# Fitting an antibody to a muconolactone isomerase domain

The surface this antibody Fv covers is a patchwork of helices, two strands and a short loop, with charged side chains set among small and hydrophobic ones. It belongs to a bacterial muconolactone isomerase domain-containing protein. All structures and binding outcomes here are computer predictions, not measurements.

Target: MALFFVRATVTPPAGMPARTLYEIWDREAQAALKAMEAGVIKGLWKVAGQRVVIGILDLPDGDAIDQAIASLPIMQEMGPSVSWEVLPVRPYENFAADLRKAVSGS

Starting Fv: VH: EVQLEESGPELVKPGASVKISCKASGYDFTKYYMNWLRQKPGQGLEWIGWVHTYLTRINEKFKDKATLTADTSSSIVYMHLSSLTSDDNAVYFCTRVDLLEKGDYWGEGTLLTVSS VL: DILMTQTPLSLPVSLGDQASISCRSSQSLLNLNGNNLLEWYLQKPGQSPTLLIYKASNRLSGVPDRFSGSGSGTDFTLKISRVEAEDLGVYYCFQRFSSTQTFGAGTKLEVK

Residues are numbered sequentially along each chain, not by an antibody scheme. Initially, the heavy chain lies mainly along target Leu33 to Val40, while the light chain reaches the strand from target Lys42 to Trp45. Each round is compared with the reference, the best design so far.

## Round 1

Q: What do heavy Thr53→Ser and Leu99→Pro do?

A: Predicted binding is essentially unchanged. Heavy position 53 still only grazes target Ser71, and proline rests against target Glu37 as leucine did. Heavy Asp98 and Glu101 gain salt bridges to target Lys34, with no net benefit. The starting design remains the reference.

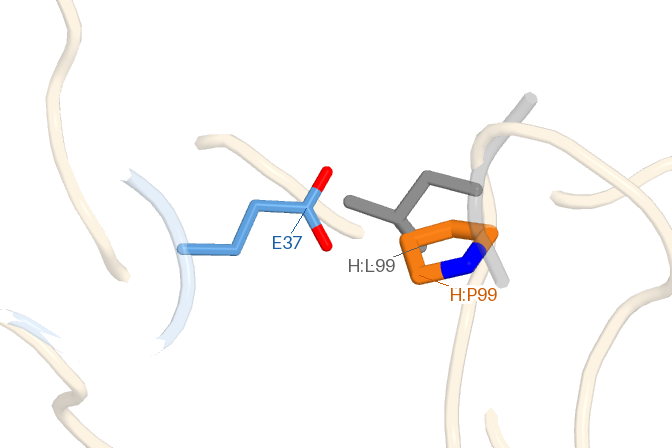
Heavy Leu99→Pro beside target Glu37, with the old side chain gray, the new one orange and target residues blue. The close-ups each come from a single predicted structure, whose polar contacts are dashed; the description keeps to bonds found in a majority of the models.

## Round 2

Q: How do light Asn33→His and Thr100→Pro fare?

A: Predicted binding is improved, and both carry forward. In CDR-L1, histidine keeps asparagine's hydrogen bond to the target Leu44 backbone and its packing against target Met36, Gly43 and Trp45, and now packs against Leu44 too. Heavy Glu101 gains a salt bridge to target Lys34, while light Leu32 lets go of target Lys42 and Ile56.

A ring that can also hydrogen-bond plausibly suits this strand. Light position 100 has no steady contact either way, but proline could shape its loop, so the credit cannot be divided.

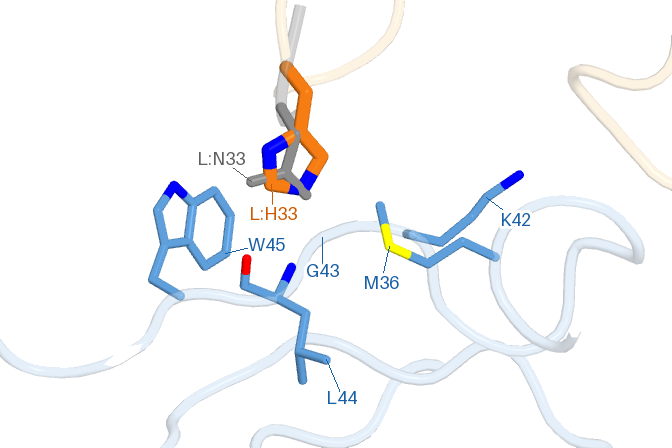
Light Asn33→His with target Met36, Lys42, Gly43, Leu44 and Trp45.

## Round 3

Q: What follows from heavy Asp98→Glu and Leu99→Gly?

A: Predicted binding is sharply reduced, and no reliable pose emerges. In the reference, heavy Asp98 pairs with target Lys34 while sitting near the like-charged target Glu37, which heavy Leu99 packs against and hydrogen-bonds through its backbone. A longer acid and a flexible glycine may unsettle CDR-H3. Neither is kept.

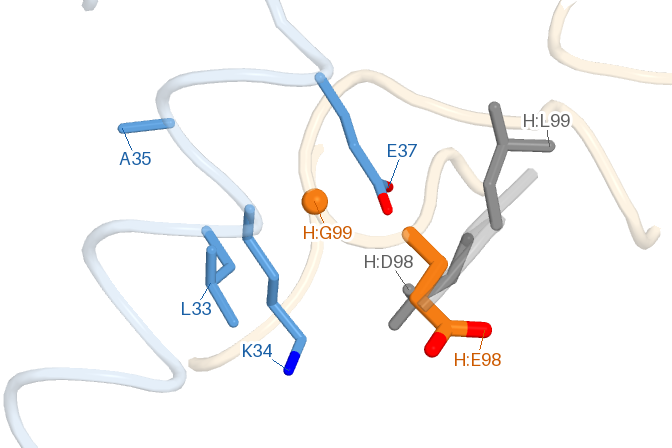
Heavy Asp98→Glu and Leu99→Gly laid onto the earlier design's pose, with target Leu33, Lys34, Ala35 and Glu37.

## Round 4

Q: What about heavy Leu55→Lys with Leu100→Ile?

A: The predicted effect is strongly negative, leaving the antibody's placement uncertain. Heavy Leu55 had touched target Ala64; heavy Leu100 had packed against target Leu33 and made a backbone hydrogen bond to target Glu37. Either a charge at a nonpolar contact or branching close to the backbone could be responsible. The reference stands.

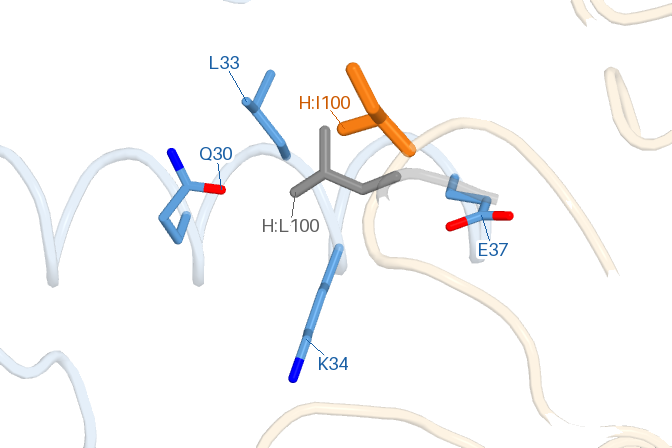
Heavy Leu100→Ile with target Gln30, Leu33, Lys34 and Glu37.

## Round 5

Q: How does the interface respond to heavy Tyr33→Val and Leu55→Met?

A: Predicted binding is greatly reduced, so both are dropped. The tyrosine in CDR-H1 spreads across target Lys34, Ala35, Ala38 and Val40, whereas valine reaches only Ala38. Methionine trades target Ala64 for Ala68. Losing the broad ring looks the likelier cause, though it is not tested alone.

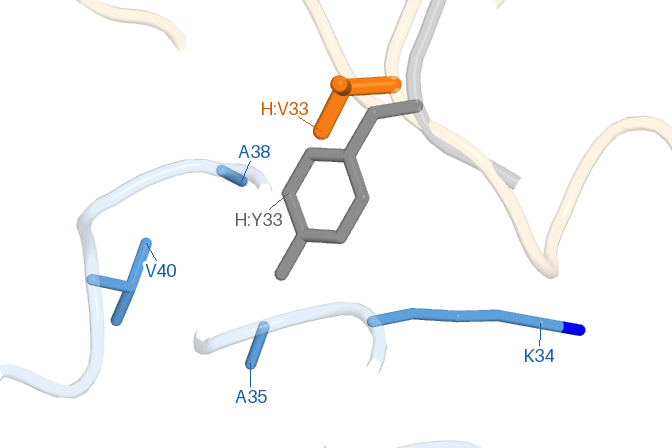
Heavy Tyr33→Val with target Lys34, Ala35, Ala38 and Val40.

## Round 6

Q: Does heavy Tyr54→Phe make a difference?

A: Predicted binding is about the same. This CDR-H2 tyrosine has no consistent target contact, and phenylalanine merely brushes target Gln67, so the hydroxyl seems to matter little. The reference keeps tyrosine.

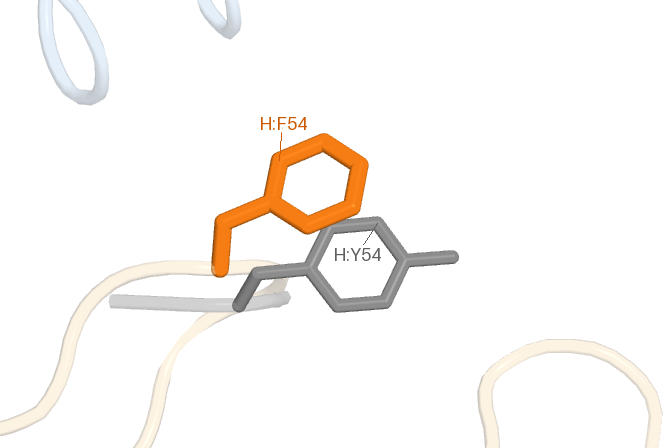
Heavy Tyr54→Phe, with no target residue close enough to draw.

## Round 7

Q: What happens with light Leu32→Ala and Ser98→Phe?

A: The predicted effect is neutral. Alanine still meets target Trp45, and phenylalanine, like serine, only skims target Lys42, though neighboring light Phe97 now packs against that lysine. Leucine's bulk appears dispensable in this pairing. Neither substitution is adopted.

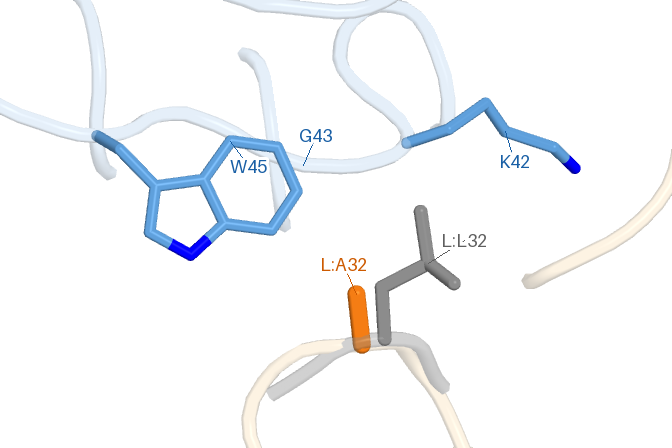
Light Leu32→Ala with target Lys42, Gly43 and Trp45.

## Round 8

Q: And light Ser98→Asp?

A: The predicted effect is positive, making this the new reference. Serine in CDR-L3 hardly touched target Lys42; aspartate lies near target Asp58, which should be repulsive. Elsewhere, heavy Arg57 gains a hydrogen bond to the target Gly39 backbone and heavy Leu55 leaves target Ala64. Attraction to the nearby lysine may help, but the aspartate's own contacts here do not explain the gain.

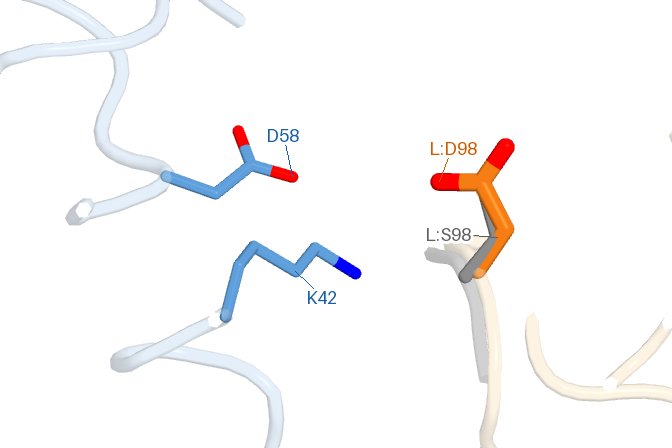
Light Ser98→Asp with target Lys42 and Asp58.

## Round 9

Q: What comes of heavy Tyr54→Phe together with Lys102→Glu?

A: Predicted binding is improved, and both join the reference. Phenylalanine again just brushes target Gln67, and heavy position 102 has no steady contact with either charge. Heavy Leu55 settles against target Ala68, and heavy Asp98 loses its close like-charge encounter with target Glu37. Since phenylalanine alone was neutral earlier, the glutamate probably helps indirectly, perhaps through the shape or charge of CDR-H3.

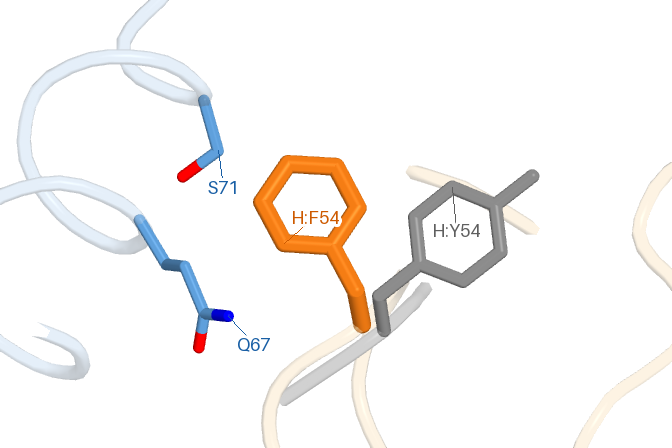
Heavy Tyr54→Phe with target Gln67 and Ser71.

## Round 10

Q: What does reverting with heavy Phe54→Tyr show?

A: Predicted binding is effectively unchanged, and phenylalanine stays. Either ring makes only glancing contact with target Gln67. This points to heavy Glu102 as the source of the previous round's gain.

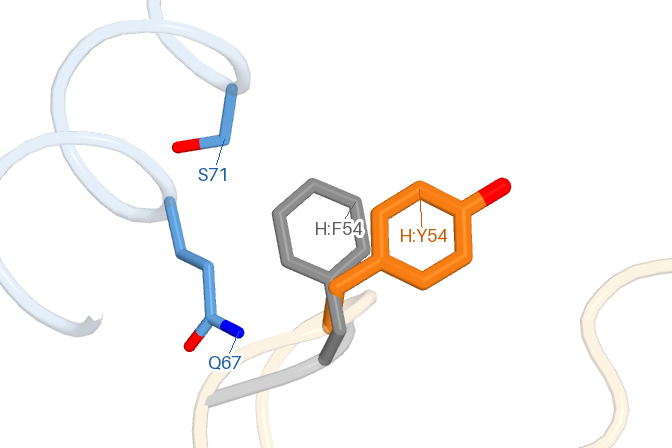
Heavy Phe54→Tyr with target Gln67 and Ser71.

## Round 11

Q: How do heavy Trp50→Ile and Asp98→Lys play out?

A: Predicted binding is much reduced, and the pair is discarded. Tryptophan in CDR-H2 covers target Ala38 and Val40 and hydrogen-bonds to the Ala38 backbone. Isoleucine has no side-chain donor and scarcely reaches either residue. Lysine forms a salt bridge with target Glu37, which aspartate only grazed, but heavy Leu99 loses its backbone bond to Glu37 and heavy Tyr33 leaves target Lys34. The new charge pair apparently cannot offset these losses.

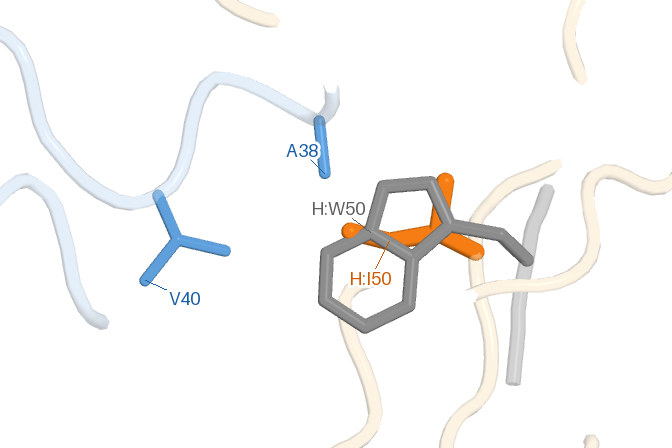
Heavy Trp50→Ile with target Ala38 and Val40.

## Round 12

Q: What is the result of heavy Trp50→Leu with light His33→Met?

A: The predicted effect is heavily negative, and the reference holds. Leucine retains only a faint touch on target Ala38. Methionine still lies along target Gly43, Leu44 and Trp45, but loses target Met36. Both backbone-directed hydrogen bonds, to target Ala38 and Leu44, disappear, suggesting that hydrophobicity alone is insufficient at one or both sites.

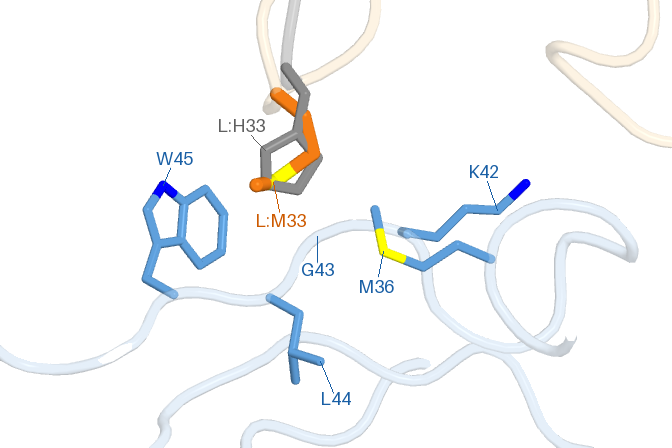
Light His33→Met with target Met36, Lys42, Gly43, Leu44 and Trp45.

## Round 13

Q: Where does light Phe97→Glu lead?

A: Predicted binding stays level, so phenylalanine remains. The backbone hydrogen bond to target Lys42 survives, and glutamate adds a salt bridge to that lysine. However, light Asp98, which pairs with Lys42 in the current reference, loses its own bridge. One acid seems simply to take over from the other.

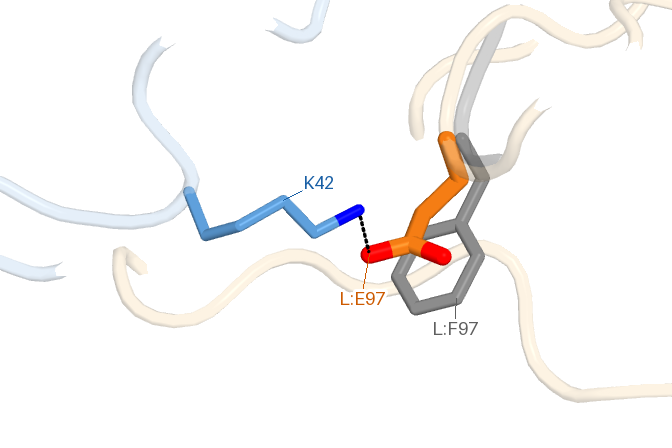
Light Phe97→Glu beside target Lys42.

## Round 14

Q: How about heavy Tyr32→Leu and Leu100→Trp?

A: Predicted binding is reduced, and neither is retained. Leucine at heavy position 32 loses tyrosine's packing against target Lys34. Tryptophan keeps target Leu33 but gives up the old leucine's contact with target Gln30 and its backbone bond to target Glu37. The larger side chain may fit this helix poorly, although either substitution could account for the decline.

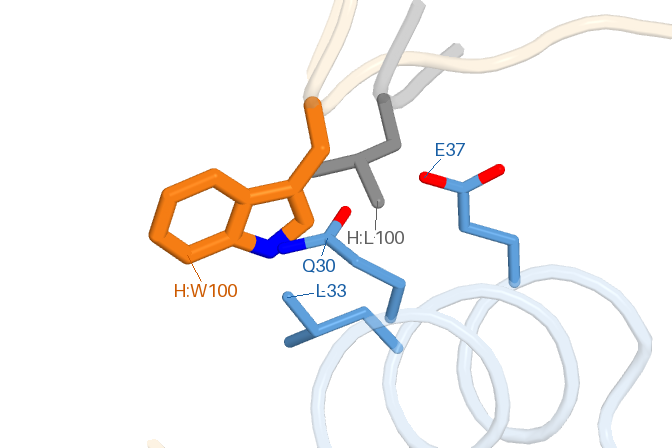
Heavy Leu100→Trp with target Gln30, Leu33 and Glu37.

## Round 15

Q: What do heavy Arg57→Gln and Asp98→Arg bring?

A: Predicted binding is drastically reduced, with no dependable model of the complex. Heavy Arg57 had hydrogen-bonded to the backbones of target Gly39 and Asp58, which the shorter glutamine may struggle to span. Heavy Asp98 had only grazed target Glu37, but reversing its charge could disturb CDR-H3. The reference is retained.

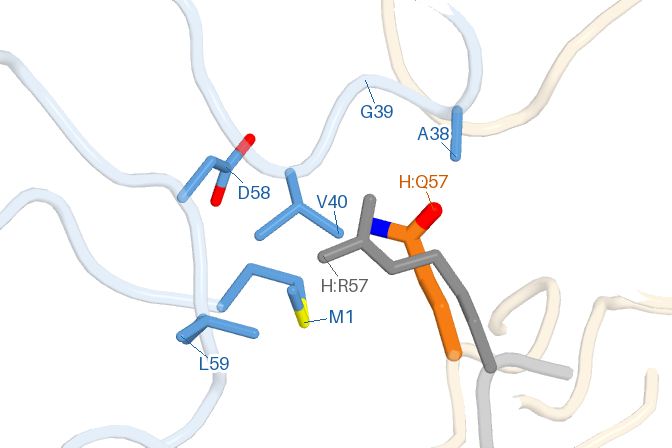
Heavy Arg57→Gln with target Met1, Ala38, Gly39, Val40, Asp58 and Leu59.

## Round 16

Q: What is the effect of heavy Asp98→Gly and light Leu32→Tyr?

A: The predicted effect is severely negative, and both are set aside. Tyrosine keeps target Trp45 and adds target Lys42, while glycine, like aspartate, hardly touches target Glu37. Nearby, heavy Leu99 shifts from Glu37 to target Leu33 and Lys34, and heavy Leu100 loses Leu33. That rearrangement hints that aspartate helps organize CDR-H3, though tyrosine may share the blame.

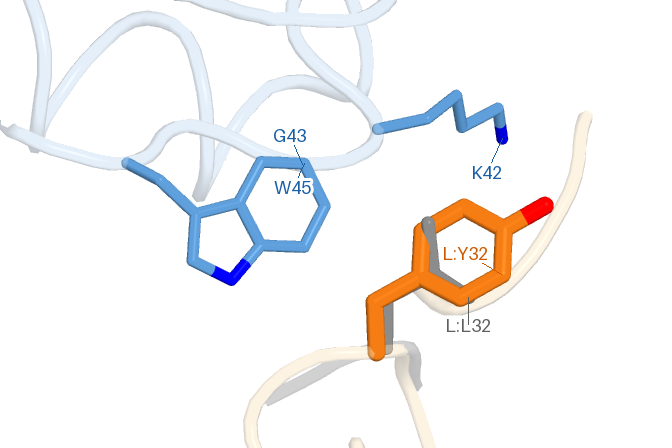
Light Leu32→Tyr with target Lys42, Gly43 and Trp45.

## The best design

The best design comes from round 9, carrying light Asn33→His, Ser98→Asp and Thr100→Pro, plus heavy Tyr54→Phe and Lys102→Glu. Its predicted binding is greatly improved over the start, and its interface is modelled with confidence.

Final Fv: VH: EVQLEESGPELVKPGASVKISCKASGYDFTKYYMNWLRQKPGQGLEWIGWVHTFLTRINEKFKDKATLTADTSSSIVYMHLSSLTSDDNAVYFCTRVDLLEEGDYWGEGTLLTVSS VL: DILMTQTPLSLPVSLGDQASISCRSSQSLLNLHGNNLLEWYLQKPGQSPTLLIYKASNRLSGVPDRFSGSGSGTDFTLKISRVEAEDLGVYYCFQRFDSPQTFGAGTKLEVK

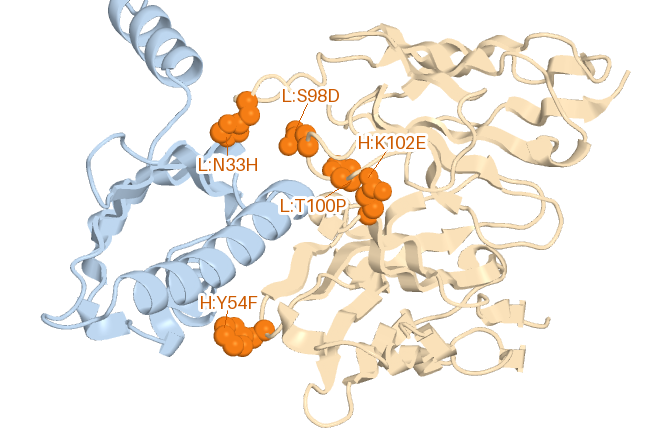
The final complex, with the target pale blue, the binder pale orange and side chains that differ from the start as orange spheres.

## What this target wants

The predictions favor aromatic rings over the target's Lys34 to Val40 patch: heavy Tyr32, Tyr33 and Trp50. They also favor side chains that hydrogen-bond to exposed target backbone, with heavy Trp50 at Ala38, heavy Arg57 at Gly39 and Asp58, and light His33 at Leu44.

Target Glu37 is held by heavy Leu99 and Leu100, which supply packing and backbone bonds, and by light Arg96. Acids suit the target's lysines, heavy Glu101 at Lys34 and light Asp98 at Lys42, although a second acid beside Lys42 brings no predicted gain. Heavy Glu102 seems to help from outside the interface, and heavy position 54 accepts either tyrosine or phenylalanine.

The predictions argue against swapping the central rings for aliphatic side chains, or replacing heavy Asp98, Arg57 or Leu100. Every variant lacking heavy Asp98 fares far worse, even when it gains a salt bridge. These cautions all come from paired substitutions, so each position's share remains an inference.